# Designing a minibinder for a bS18 acetyltransferase

The target is the [ribosomal protein bS18]-alanine N-acetyltransferase of an Oscillospiraceae bacterium.

Target sequence: MALFRTGRCGRVTVERLREEHLAGVADIEKACFSEPWSESALRLLLTDTALGFVALADDGSVASYVGMMTVADEGQITNVATHPDFQRQGYGSAALDGLLAFAAQNGIAEIFLEVRRSNEAARALYTSRGFESVGERKAFYRFPTEDAVIMKKCI

Starting binder: QSFGSLSSSEKKEALKKEWRELASAYLAAAARAREEPTEAVRRELGILERELNRLRRKAREFLASQ

Predicted complex (target, then binder):
Amino acid sequence: MALFRTGRCGRVTVERLREEHLAGVADIEKACFSEPWSESALRLLLTDTALGFVALADDGSVASYVGMMTVADEGQITNVATHPDFQRQGYGSAALDGLLAFAAQNGIAEIFLEVRRSNEAARALYTSRGFESVGERKAFYRFPTEDAVIMKKCI
Amino acid sequence: QSFGSLSSSEKKEALKKEWRELASAYLAAAARAREEPTEAVRRELGILERELNRLRRKAREFLASQ
């Protein structure tokens, strides 16, 4: 368990993703997406080739989560999502910070992610955490169609 | 050149490259499914998920042999 400040005078509890968090993560997926990840896809984050972290609200509910799949010393962030009721309160950044701290101590050398070119807030967050743009994927996203920016962090 | 003839370092880099490509394809398909779910996209996700799992097993076996 780790505590992070949000830039407000409050604190955010961050934990490694465990089985007991999956219902809360599924709630986030349903609230954020028209086609949420299946339970079997979410369970991939519990395997020994993945990492997950959750940010918990004061009442213990899962406010945000981040998922990463790994091979060797490389990670690919698959999911960063915050429940709409908790957005813009630092929960997403806290979950990400917990994952990055763990990765730095546990043999990950590089982390990749994709983000919509137009998502300036997310890109600014990732840049502030040491991610750099290293490429693009044409028409990666749909509705609307949009390129992804590929970002990499060296640890 | 076949995977089996590569050095240990070359095998590791080849696995990372294949992983990067498969993971990117999976995430692209997942993004499409979240925005416009169709049977074709769900089938594509299933194929890519199985390929990712195969690659994870291959990487696990390789790393265990080091």

Every structure and outcome here reflects how a model saw the interface, and none was measured in a lab.

## The end of helix 1 and its neighbors

Round 1 made E35V+R56K in the binder, and predicted affinity rose. The starting design had no reliable placement on the target. Now Val35, on helix 1, rested against the target's Arg142 and Phe143, while Lys56, on helix 2, hydrogen-bonded to the target's Thr49. A nonpolar valine plausibly suited the aromatic ring better than glutamate, though either mutation could have helped. This became the baseline.

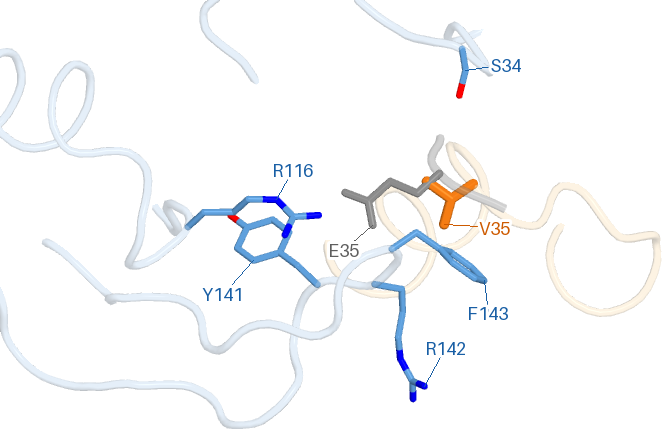
E35V near the target's Arg142 and Phe143, with the old side chain in gray, the new one in orange and target residues in blue. The close-ups each come from a single predicted structure, whose polar contacts are dashed; a bond that most other predictions lack is treated as absent in the text.

Round 2 tried L27Y+V35L+P37A, which ranked worse. The binder's Leu27 had nestled against the target's Met69, Gln76 and Thr78, and its Pro37 against the target's Glu35. The variant could not be placed with confidence. Larger side chains at 27 and 35 may have crowded the fit.

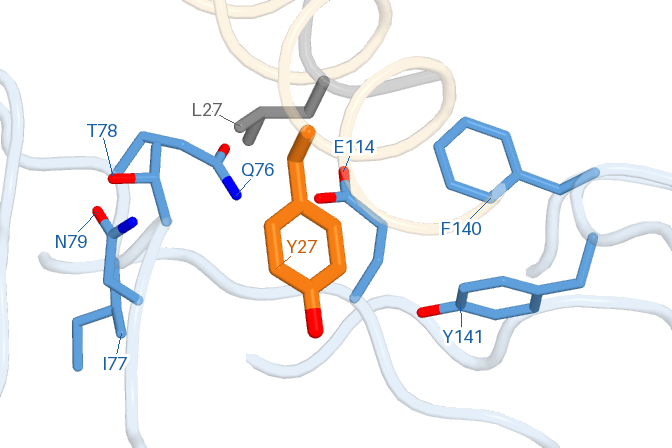
L27Y among the target's Gln76, Thr78 and Phe140.

In round 3, V35E+L52V was computed to be unfavorable, and the binding mode became uncertain. The binder's Leu52 had only grazed the target's Met69, so losing valine's contact with the target's Phe143 seemed the likelier cause.

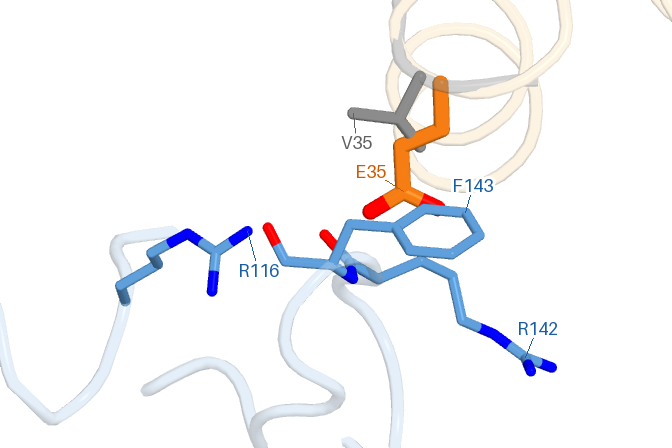
V35E, laid onto the baseline pose, near the target's Arg142 and Phe143.

With A23K+R34Y in round 4, predicted affinity fell and no dependable pose emerged. The binder's Ala23 had sat against the target's Gln76, where a long lysine might not fit. Its Arg34 had touched the target's Phe33 and Trp37 and formed a salt bridge with Glu29, which tyrosine could not do.

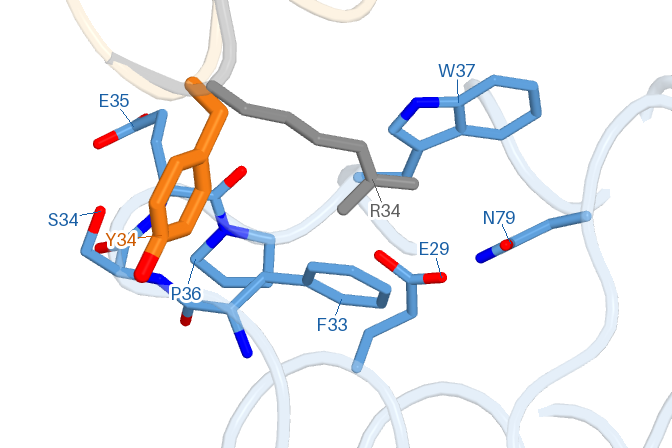
R34Y, laid onto the baseline pose, by the target's Glu29, Phe33 and Trp37.

## Around the target's Met69

Round 5, P37H+L52R, ranked far worse, leaving the model unsure where the binder sat. It removed the rigid loop proline that had touched the target's Glu35 and put a charge where leucine had brushed the target's Met69. Either could have unsettled the binder's own fold.

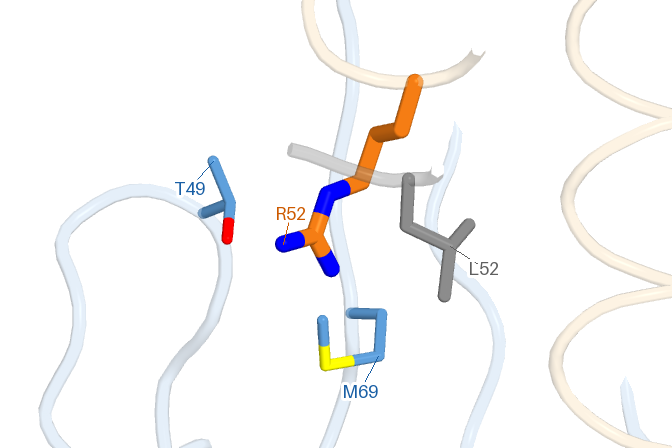
L52R beside the target's Thr49 and Met69.

L27A+R34I, in round 6, was much less likely to bind, by the model, and had no settled pose. Alanine was probably too short to replace leucine against the target's Met69, Gln76 and Thr78, and isoleucine could not pair with the target's Glu29.

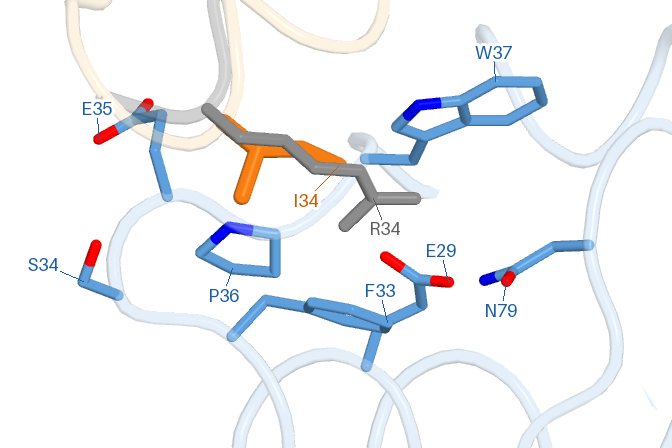
R34I, laid onto the baseline pose, near the target's Glu29, Phe33 and Trp37.

Round 7 combined L27V+A31V+L52Y and was expected to give a weaker binder. Its placement was uncertain. Valine shortened the binder's side chain at 27 and added bulk at 31, where alanine had met the target's Tyr141. Valine also favors helices less than either residue it replaced. The tyrosine's part was unclear.

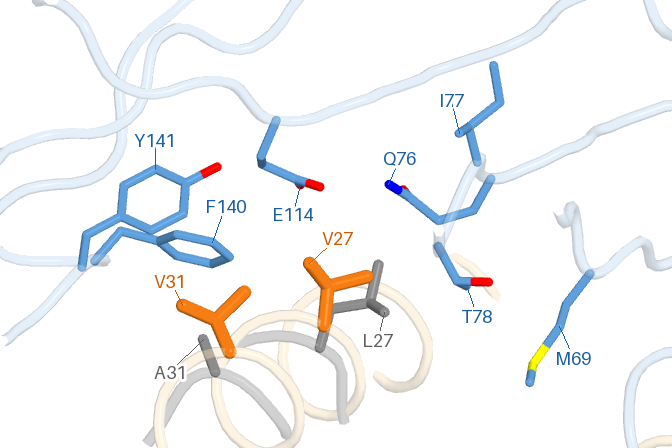
L27V and A31V near the target's Met69, Gln76, Thr78 and Tyr141.

Predicted affinity dropped sharply in round 8 with L52G+K56Y, and no convincing pose remained. The binder gave up the lysine that had hydrogen-bonded to the target's Thr49, and glycine may have loosened helix 2 where it passed the target's Met69.

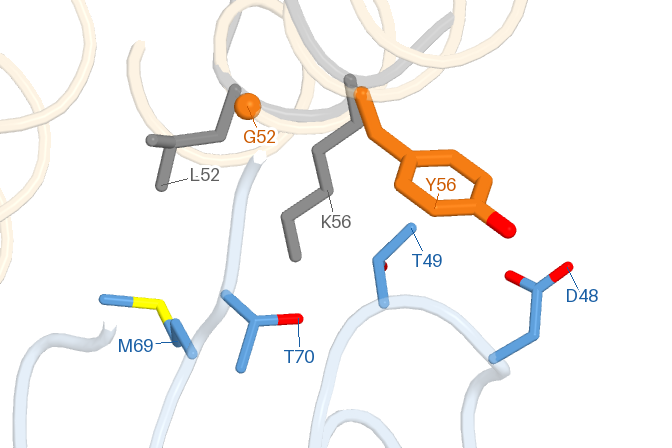
K56Y and L52G, laid onto the baseline pose, by the target's Asp48, Thr49 and Met69.

## The two ends of helix 1's contact face

In round 9, K16H+E36V ranked far worse, with no trustworthy placement. The binder's Lys16 had lain along the target's Glu74 and formed salt bridges with Asp73 and Glu110. Histidine, shorter and mostly neutral, was probably a poor substitute on that acidic patch. The binder's Glu36, which had touched the target's Phe143, was lost too.

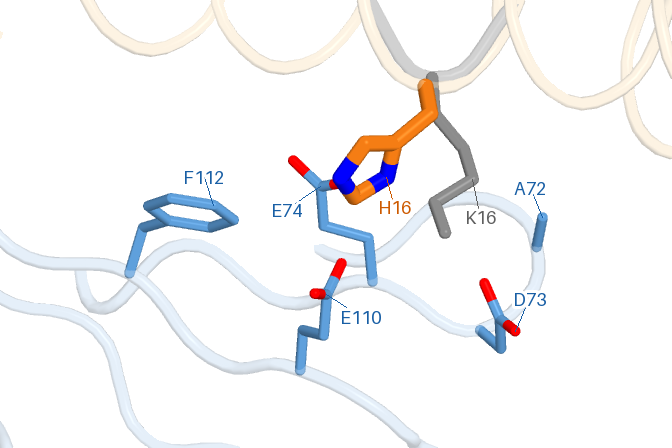
K16H, laid onto the baseline pose, facing the target's Asp73, Glu74 and Glu110.

Round 10 brought W19L+E36I, computed to be strongly unfavorable. The binder's Trp19 had spread over the target's Met69, Thr70 and Val71, a stretch that leucine likely could not cover. The pose was again unresolved, and replacing the binder's Glu36 beside the target's Phe143 may have contributed.

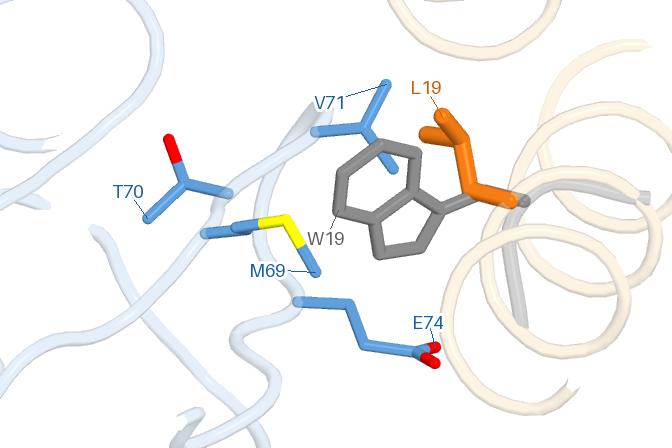
W19L, laid onto the baseline pose, over the target's Met69, Thr70 and Val71.

A31K+R34Y+E49T came in round 11 and ranked far better. The binder's Lys31 reached the target's Glu35 and Phe140, where alanine had touched Tyr141. Its Tyr34 lay against the target's Glu35 and Pro36, giving up arginine's salt bridge with Glu29. Its Thr49 kept the contact that glutamate had made with the target's Leu44.

Farther along, the binder's Lys16 gained a salt bridge with the target's Glu74, and its Trp19 extended onto the target's Glu74 and Gly75, although some other helix 1 contacts disappeared. This suggested that the helix had shifted. R34Y had also been part of round 4's setback, so its partners evidently mattered. All three mutations entered the baseline.

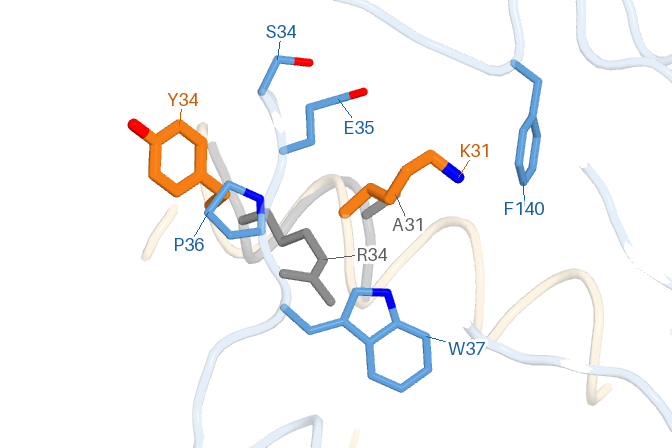
R34Y and A31K, with the old binder laid onto the new pose, near the target's Glu35, Pro36 and Phe140.

## The target's Arg137 and the face of helix 2

Round 12 tested S24D+R42E, which was more likely to bind, by the model. The binder's Ser24 had hydrogen-bonded to the target's Arg137, and aspartate turned that into a salt bridge, despite lying near the target's similarly charged Glu114. The binder's Glu42 hydrogen-bonded to the target's Ser40, whereas arginine had found no lasting partner. Its Asn53 also gained hydrogen bonds to the target's Thr47 and Asp48 backbone. Both mutations were carried forward, though their contributions could not be separated.

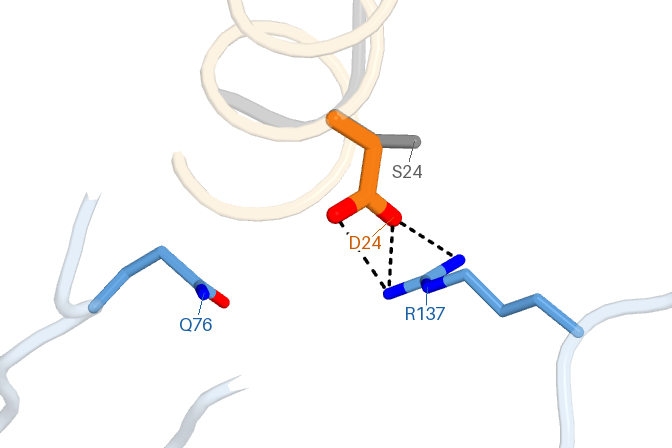
S24D beside the target's Gln76 and Arg137.

For G46D+L52F in round 13, predicted affinity fell. Neither residue at binder position 46 engaged the target consistently. Phe52 kept leucine's contact with the target's Thr49 and added Leu44 and Met69, but the binder's Leu27 lost its hold on Met69. The ring may have displaced useful packing, so touching more of the target was no guarantee of a gain.

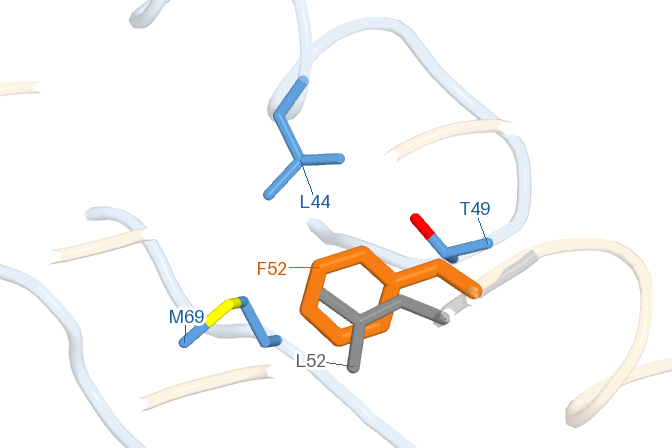
L52F among the target's Leu44, Thr49 and Met69.

## The middle of helix 1

Round 14, L27F+E42W, ranked worse. The binder's Phe27 touched the target's Trp37, Met69, Gln76 and Thr78, just as leucine had, so the ring found no new partners. Its Trp42 gave up the hydrogen bond to the target's Ser40 without a steady replacement, which may explain part of the decline.

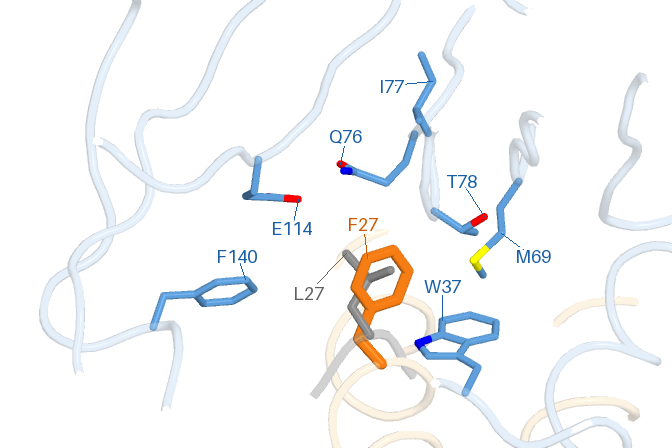
L27F against the target's Trp37, Met69, Gln76 and Thr78.

In round 15, R20N+R60K was expected to be a weaker binder. The binder's Arg20 and Arg60 had formed salt bridges with the target's Glu74 and Asp48, respectively, and neither replacement held a contact. Its Lys16 also lost the bridge to the target's Asp73. Lysine preserved the charge at 60, so arginine's reach or geometry may have mattered there.

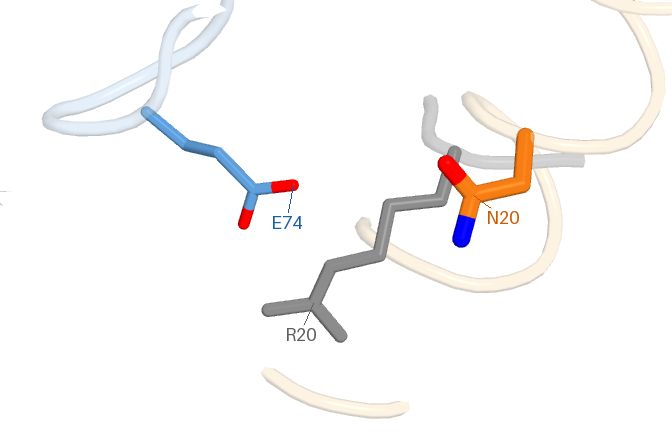
R20N near the target's Glu74.

Round 16 introduced W19M+K31Y, and predicted affinity fell steeply. The binder's Met19 still met the target's Val71, Glu74 and Gln76, but lacked tryptophan's contacts with Met69, Thr70 and Gly75. Its Tyr31 kept the target's Glu35 but lost Phe140. A flexible chain was probably a poor stand-in for the broad indole ring.

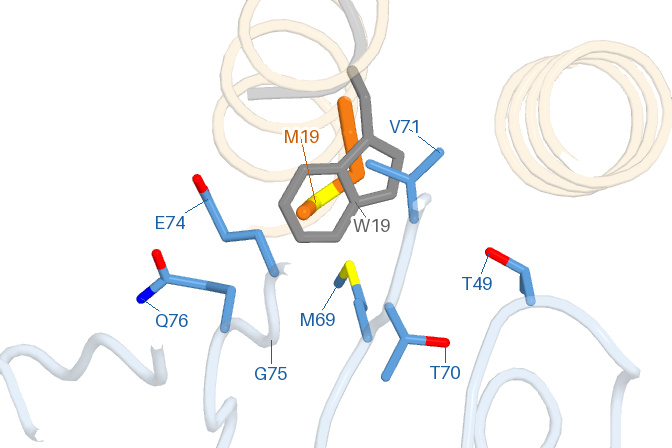
W19M by the target's Met69, Val71, Glu74 and Gln76.

W19N+A30S, in round 17, was computed to be highly unfavorable. The binder's small, polar Asn19 retained only the target's Val71, and its Lys16 lost the salt bridge to the target's Glu74. Its Ser30 touched the target's Trp37 as alanine had, which pointed to the missing tryptophan as the likelier cause.

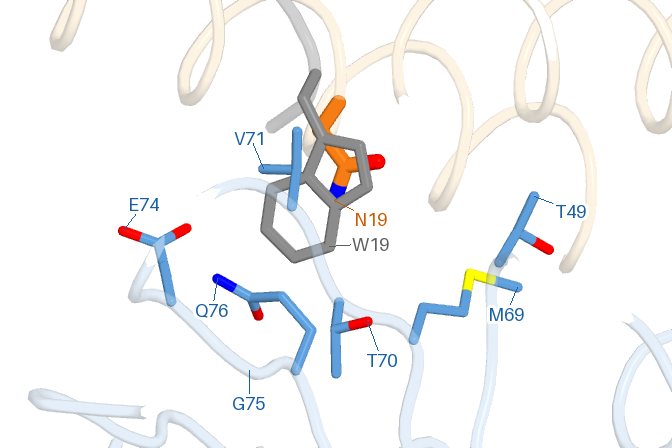
W19N near the target's Met69, Val71 and Glu74.

## The whole interface

The best design was the baseline from round 12, carrying S24D+A31K+R34Y+E35V+R42E+E49T+R56K. It ranked far better than the start, and its interface was predicted with confidence.

Final binder: QSFGSLSSSEKKEALKKEWRELADAYLAAAKRAYVEPTEAVERELGILTRELNRLKRKAREFLASQ

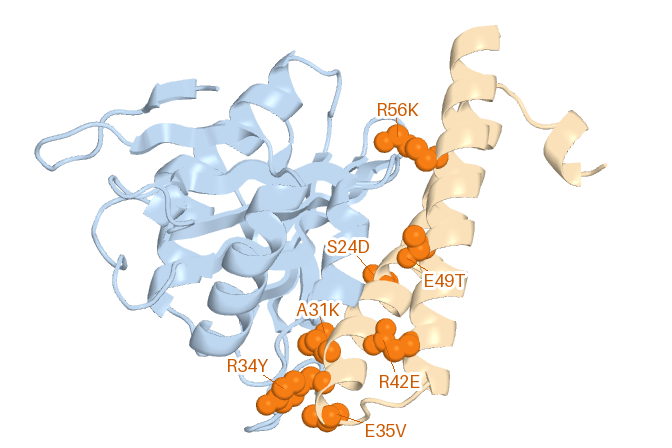
The final complex, with the target in pale blue, the binder in pale orange and side chains that differ from the start as orange spheres.

Since mutations always came in groups, the preference at any single position remains an inference. On helix 1, the predictions favor a broad tryptophan at 19 across the target's Met69 to Gln76, and a medium-sized leucine at 27 against the target's Trp37, Met69, Gln76 and Thr78. At the helix's end, they favor Lys31, Tyr34 and a compact Val35 against the target's Glu35, Pro36, Phe140 and Phe143.

Around that core, they favor complementary charges: the binder's Lys12, Lys16 and Arg20 by the target's Asp73 and Glu74, its Asp24 by the target's Arg137, and its Arg60 by the target's Asp48. Helix 2 supplies hydrogen bonds, from Glu42 to the target's Ser40 and from Asn53 and Lys56 to the target's loop around Asp48.

The predictions argue against shrinking the binder's Trp19, resizing its Leu27 or Leu52, disturbing its Glu36 and Pro37 loop, or removing the positive side chains that face the target's acidic patch.